The target is an ABM domain-containing protein from Bacillota.

Target sequence: MFVRVVTFKSKEGKEERVRKLGRETLVPINKEAGSVQVYFLEPHADNDSFGVVSVWKEHETLETMKNSERYRALIQGLAPLVGSLTDTVYVSE

Starting nanobody, numbered sequentially along its chain: QLQLVESGGGLVQAGGSMRLSCAASRNIFSYTVGWHRQAPGKQRELVAKIIFFEPSYADSVKGRFTISRDNTKNTVYLQMNSLKVEDTAVYYCAAQDAETDEYYWGQGTQVTVSS

Computed backbone of the complex, before any changes:
Amino acid sequence: MFVRVVTFKSKEGKEERVRKLGRETLVPINKEAGSVQVYFLEPHADNDSFGVVSVWKEHETLETMKNSERYRALIQGLAPLVGSLTDTVYVSE
Amino acid sequence: QLQLVESGGGLVQAGGSMRLSCAASRNIFSYTVGWHRQAPGKQRELVAKIIFFEPSYADSVKGRFTISRDNTKNTVYLQMNSLKVEDTAVYYCAAQDAETDEYYWGQGTQVTVSS
Repeated sequence: MFVRVVTFKSKEGKEERVRKLGRETLVPINKEAGSVQVYFLEPHADNDSFGVVSVWKEHETLETMKNSERYRALIQGLAPLVGSLTDTVYVSE
Repeated sequence: QLQLVESGGGLVQAGGSMRLSCAASRNIFSYTVGWHRQAPGKQRELVAKIIFFEPSYADSVKGRFTISRDNTKNTVYLQMNSLKVEDTAVYYCAAQDAETDEYYWGQGTQVTVSS
């Protein structure tokens, strides 16, 4: 299994737009692309990051989604809302 | 006012490697950053771009060039491997603000690939 962990900090005042994008777009795009499991993560405390954790059977399926027009449009919409982002892929049994 | 400064260009033999750097005067994390090139007598063409950590490439460089970024240094890199004479051009860094669509350009750095 490949596990993609993305974390990002919302710019001040953009938190509700990030929540909406996460729930309405980030989760569905991963599910529709063939992710086994997707979690949109909301901060527990004010200084915590948002995140997306997605689980994939094949790395190629994740890479295909990342090259799609829909995904590229999504990250263009996310870019003005966030001030930092990390993106890491892990291997898990 | 965003300023972009390219560095790392020069002369290299075909088959060689070179890394270009684009240093930004302030945080450009939310910008789409790309490398363009212009060979003599040709139109400027996009070579590679990156948004967050998601790269994309022109077909002519795919598999040979790698774009990356270091947000702690406000810097974007272009690693160029297996260089060909046709890669000879002035390489420009460009950043586009996702909010305003405004483009900012560096002054360019010359890359010359000799046979």

All structures and binding effects described here are predicted by computer, not measured in a laboratory.

## Glu54 to asparagine

What does asparagine in place of Glu54, in the binder's CDR2 loop, do? The design is predicted to bind better and becomes the baseline. The starting nanobody cannot be placed reliably on the target, whereas Asn54 hydrogen bonds to the backbone of target Lys66 and rests against Tyr71 and Ile75. An amide can donate a hydrogen bond, as a carboxylate cannot, which may explain the gain.

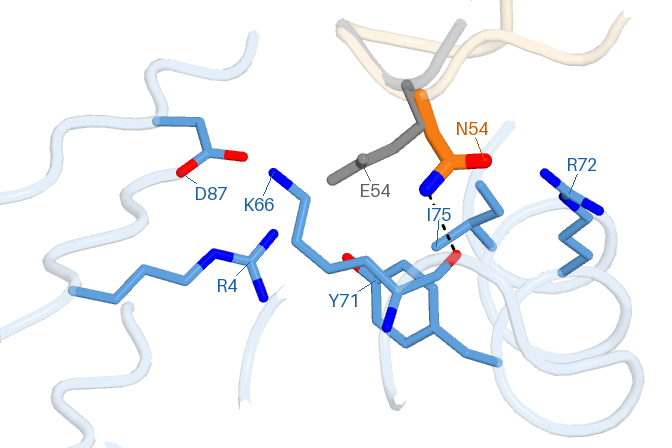
Asparagine (orange) in place of Glu54 (gray), with target residues in blue, including Lys66, Tyr71 and Ile75. Here and below, any dashes link polar atoms that lie close in one sampled model; the description keeps to bonds found in a majority of the models.

## Ser56 to tryptophan

How does tryptophan in place of Ser56, also in CDR2, fare? It ranks higher and is carried forward. Serine only grazes target Arg72, while tryptophan lies against it, and a broad aromatic ring is a common partner for arginine. That contact seems to outweigh the loss of a salt bridge between binder Glu99 and target Lys11.

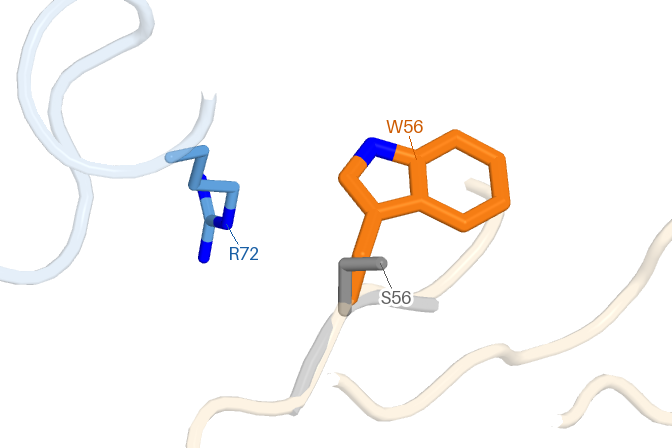
Tryptophan in place of Ser56, beside target Arg72.

## Ser30 to phenylalanine

What about phenylalanine in place of Ser30, in CDR1? The design ranks far lower, so serine stays. Ser30 lightly touches target Lys11, Ala79 and Val82, and with phenylalanine the binder has no dependable placement. The spot probably has too little room for a ring.

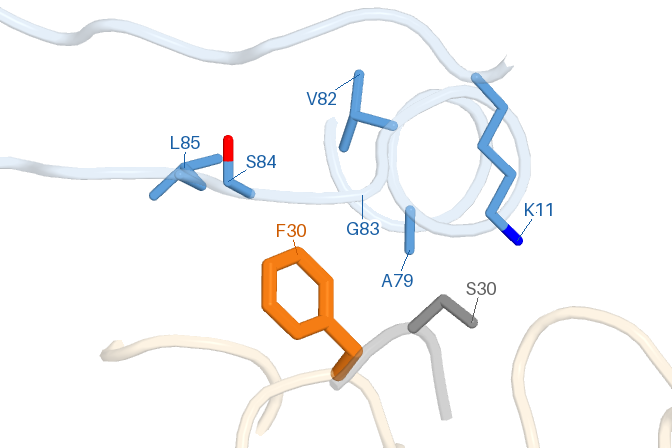
Phenylalanine in place of Ser30, near target Lys11, Ala79 and Val82.

## Ile51 to tyrosine

What follows from tyrosine in place of Ile51, in CDR2? Predicted binding is much worse, and the edit is dropped. Isoleucine sits against Ile75 and Gln76 on a target helix, but the tyrosine design yields no trustworthy complex. A long, rigid ring may not fit where the compact branched chain does.

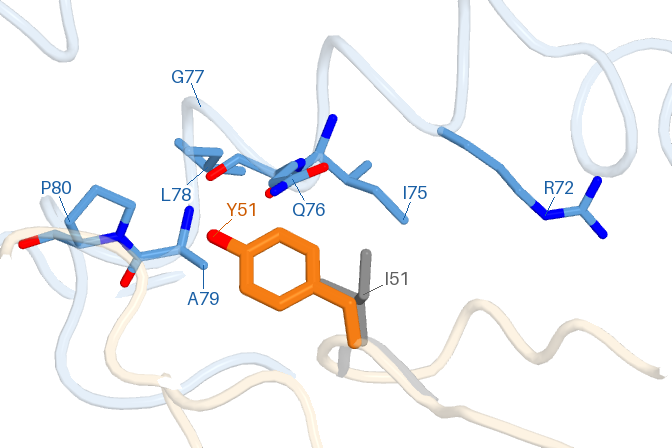
Tyrosine in place of Ile51, overlaid on the baseline's pose near target Ile75, Gln76 and Ala79.

## Asn54 to aspartate

How does the binder respond to aspartate in place of Asn54? It ranks far below the baseline, which is kept. In the baseline, this CDR2 asparagine hydrogen bonds to target Arg72 and the Lys66 backbone, and contacts Ile75. With aspartate, the binding geometry becomes uncertain. The two side chains are nearly the same shape, so the added charge or the missing hydrogen bond donor is the likely cause.

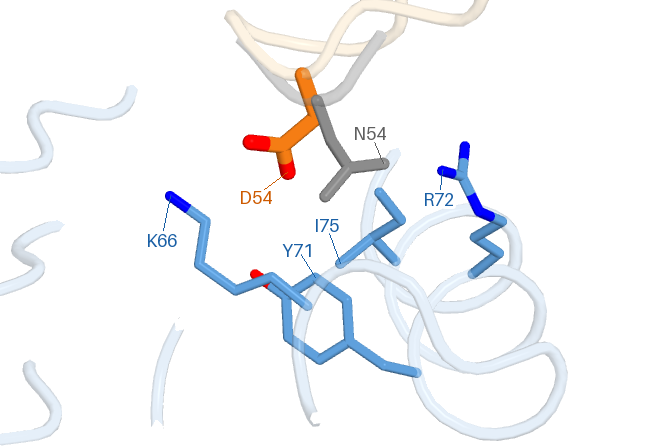
Aspartate in place of Asn54, with target Lys66, Tyr71, Arg72 and Ile75.

## Ile51 to glutamate

Does glutamate in place of Ile51 help or hurt? The design is predicted to bind far worse and is set aside. Isoleucine offers a nonpolar surface to target Ile75 and Gln76, while glutamate leaves the binder without a reliable position. Burying a charge against that helix would plausibly cost more in lost hydration than it returns.

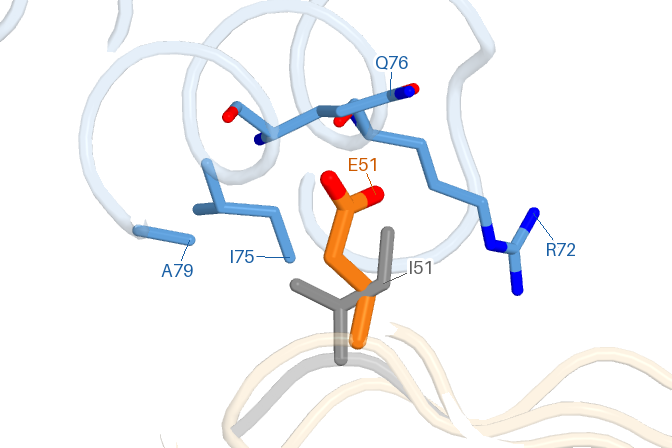
Glutamate in place of Ile51, laid onto the baseline's pose beside target Arg72, Ile75, Gln76 and Ala79.

## Ile51 to methionine

And methionine in place of Ile51? It ranks lower, though less severely than tyrosine or glutamate, and isoleucine remains. Methionine keeps the contacts with target Ile75 and Gln76 and also reaches Ala79, but binder Asn54 loses its hydrogen bond to target Arg72. Nonpolar character appears to preserve the pose, while the longer chain may disturb the rest of CDR2.

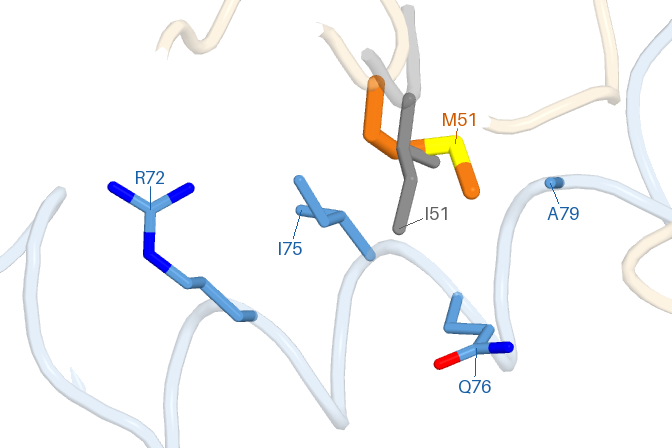
Methionine in place of Ile51, with target Arg72, Ile75, Gln76 and Ala79.

## Phe52 to tyrosine

What is the effect of tyrosine in place of Phe52, in CDR2? The design ranks far lower and is not kept. Phenylalanine nestles among target Ile75, Leu78, Ala79, Val82 and Leu85, all nonpolar. Tyrosine adds only a hydroxyl, yet no convincing pose results, probably because that polar group would be buried without a good partner.

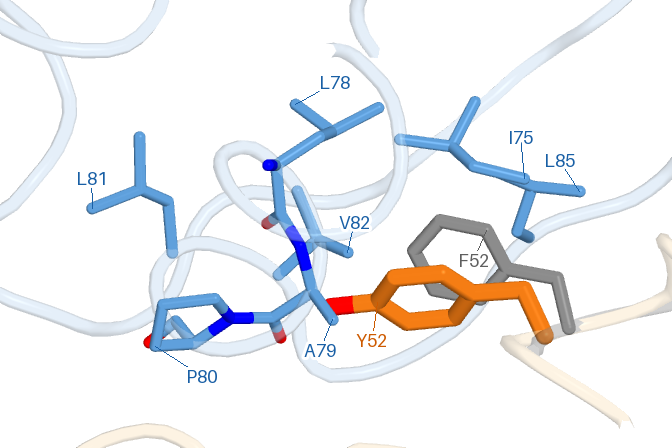
Tyrosine in place of Phe52, superimposed on the baseline's pose among target Ile75, Leu78, Ala79, Val82 and Leu85.

## Asn54 to tryptophan

Where does tryptophan in place of Asn54 leave the design? Predicted binding is far worse, so the baseline stands. Asparagine's hydrogen bonds to target Arg72 and the Lys66 backbone give way to an uncertain pose. Tryptophan also has a donor, but its bulky ring presumably cannot present it in the same place.

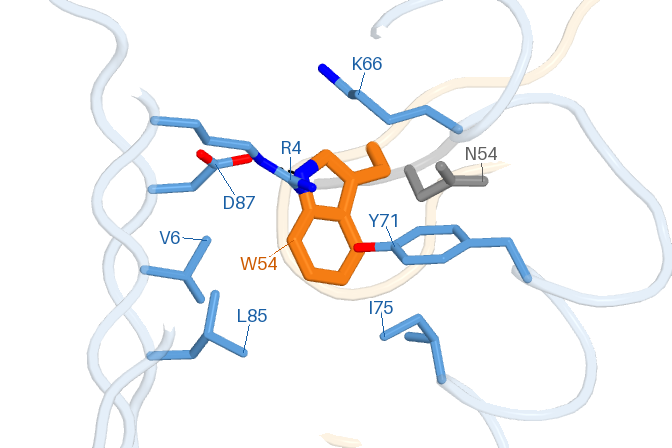
Tryptophan in place of Asn54, near target Lys66, Tyr71 and Ile75.

## Phe53 to tryptophan

What happens with tryptophan in place of Phe53, in CDR2? This design ranks much lower, and phenylalanine is retained. Phe53 leans on Leu85 in a target strand, whereas the tryptophan design cannot be positioned with confidence. Being aromatic is apparently not enough here, and the larger ring may exceed the space available.

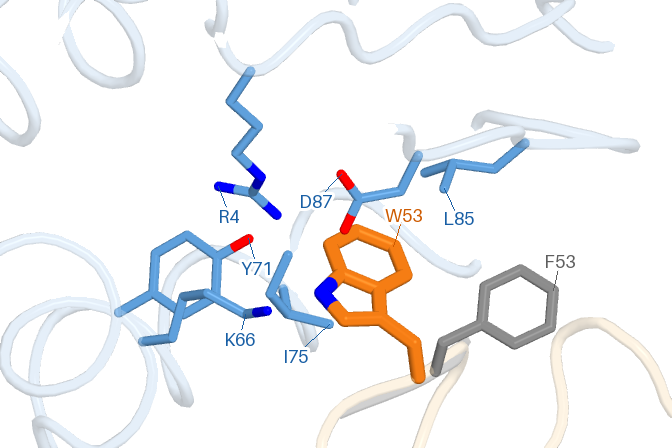
Tryptophan in place of Phe53, with target residues including Tyr71, Ile75 and Leu85.

## Phe29 to valine

How does valine in place of Phe29, in CDR1, compare? It is predicted to bind better and joins the baseline. Phenylalanine lies along target strand residues Gly83, Ser84 and Leu85, and valine keeps Gly83 and Ser84 while giving up Leu85. The contacts alone do not explain the gain, although a smaller side chain may settle more easily against the strand.

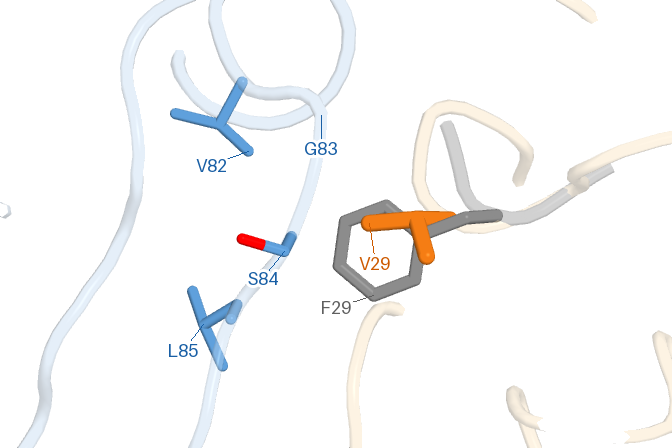
Valine in place of Phe29, alongside target Val82, Gly83, Ser84 and Leu85.

## Ala98 to lysine

What does lysine in place of Ala98, in CDR3, bring? The design ranks far lower, and alanine stays. Alanine just brushes target Gln76 and Pro80. Lysine makes fuller contact with Gln76, and binder Glu99 gains a salt bridge to target Lys14. These apparent gains do not account for the drop, a reminder that added contacts need not improve a design.

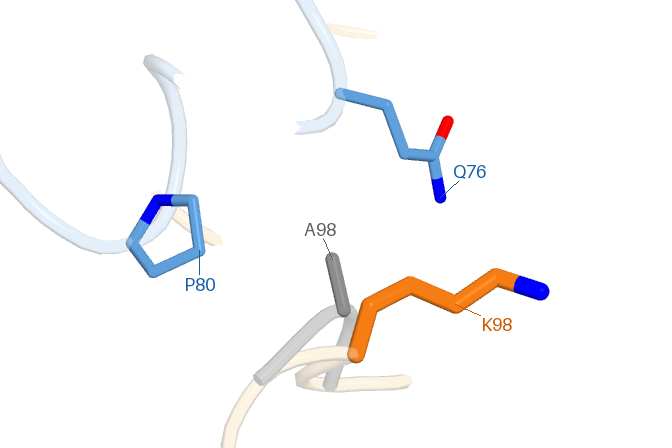
Lysine in place of Ala98, near target Gln76 and Pro80.

## Asn54 to isoleucine

What comes of isoleucine in place of Asn54? It is predicted to bind much worse and is discarded. Asparagine both touches target Ile75 and hydrogen bonds to Arg72 and the Lys66 backbone, while the isoleucine design finds no reliable pose. An isoleucine side chain could offer only nonpolar contact, which suggests that the polar interactions matter here.

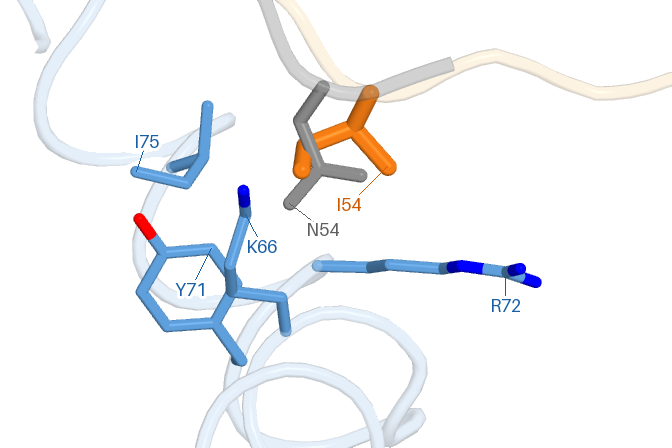
Isoleucine in place of Asn54, with target Lys66, Tyr71, Arg72 and Ile75.

## Gln96 to tyrosine

Does tyrosine in place of Gln96, in CDR3, change the ranking? The design ranks far higher and becomes the baseline. Gln96 has no consistent contact with the target, but tyrosine presses against target Gln76. Elsewhere, binder Thr32 gains a hydrogen bond to that same glutamine, binder Ala98 closes against it, and binder Ile51 reaches target Arg72. The ring may fill a gap and so help all three loops settle onto the helix.

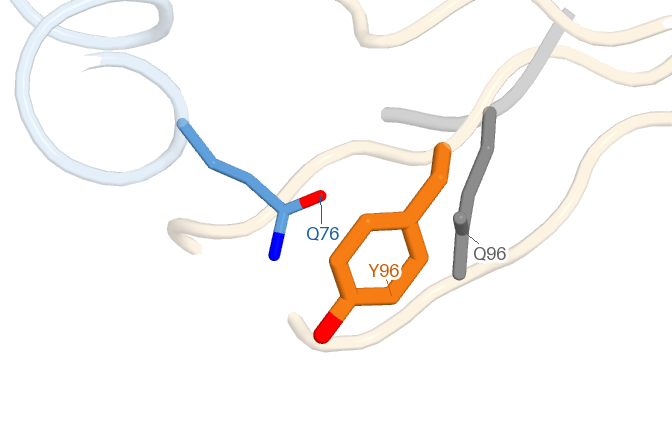
Tyrosine in place of Gln96, beside target Gln76.

## Asp97 to tyrosine

What about tyrosine in place of Asp97, the next residue in CDR3? It ranks about level with the baseline and is not adopted. Aspartate makes only glancing contact with target Pro80, while tyrosine rests on that proline and hydrogen bonds to target Lys11. The contacts do not reveal why this brings no benefit, though losing a negative charge near the target's basic residues could offset them.

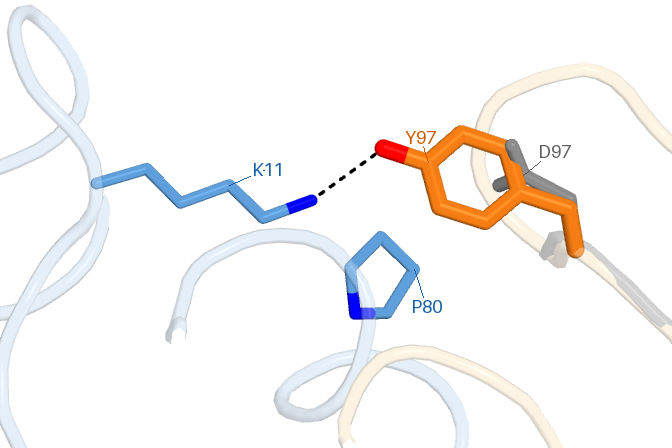
Tyrosine in place of Asp97, with target Lys11 and Pro80.

## Asn54 to aspartate, with Val29 and Tyr96

How does aspartate in place of Asn54 fare now that the binder carries Val29 and Tyr96? It ranks lower, by less than before, and asparagine is kept. Aspartate trades the hydrogen bonds to target Arg72 and the Lys66 backbone for salt bridges to target Arg4 and Lys66 and a hydrogen bond to Tyr71, while still touching Ile75. It also sits close to target Asp87, which carries the same charge. Meanwhile, binder Thr32 loses its hydrogen bond to target Gln76, and binder Ile51 parts from target Arg72. Repulsion and these losses probably outweigh the new salt bridges.

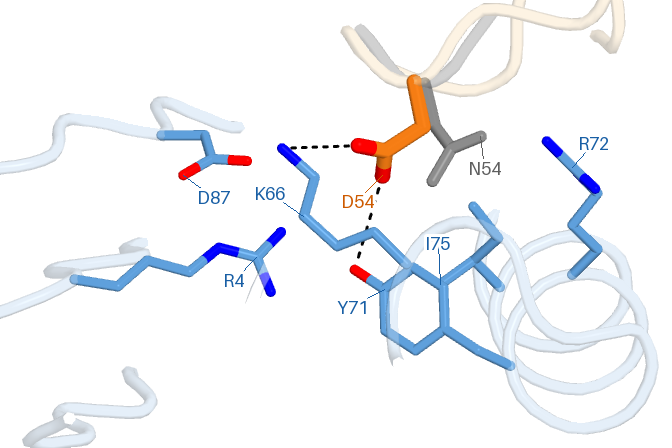
Aspartate in place of Asn54, among target Arg4, Lys66, Tyr71, Arg72, Ile75 and Asp87.

## What the predictions favor

The best design of the series carries Val29, Asn54, Trp56 and Tyr96. It ranks far above the start, and its interface is modelled with confidence.

Final sequence: QLQLVESGGGLVQAGGSMRLSCAASRNIVSYTVGWHRQAPGKQRELVAKIIFFNPWYADSVKGRFTISRDNTKNTVYLQMNSLKVEDTAVYYCAAYDAETDEYYWGQGTQVTVSS

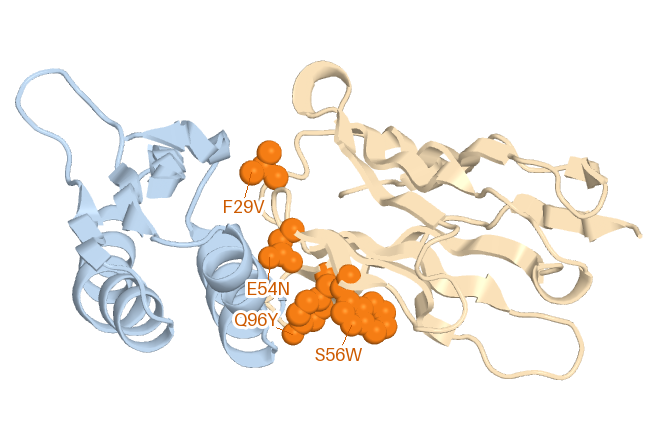
The whole final complex, with the target pale blue, the binder pale orange and the side chains that differ from the start as orange spheres.

The predictions favor a binder that covers the target helix around Arg72, Ile75 and Gln76, along with the nearby strand. In CDR2, that means a compact nonpolar isoleucine at 51, phenylalanine at 52 for the hydrophobic patch, and phenylalanine at 53 against target Leu85. Position 54 does best with a small neutral amide that can both donate and accept hydrogen bonds, and 56 with a broad ring against target Arg72.

In CDR3, tyrosine at 96 is favored, joining binder Thr32 and Ala98 around target Gln76, while binder Glu99 forms salt bridges with target Lys14 and Arg17. Small side chains suit CDR1, where Val29 lies along the strand and Ser30, in the final design, hydrogen bonds to target Lys11 and the backbone of Ala79 and Val82.

In the binder, the predictions argue against larger rings at 51 to 53, a ring at 30, lysine at 98, glutamate or methionine at 51, and acidic or hydrophobic side chains at 54. Even an added hydroxyl on Phe52 is heavily penalized, and a new contact is best judged by what happens to the rest of the interface.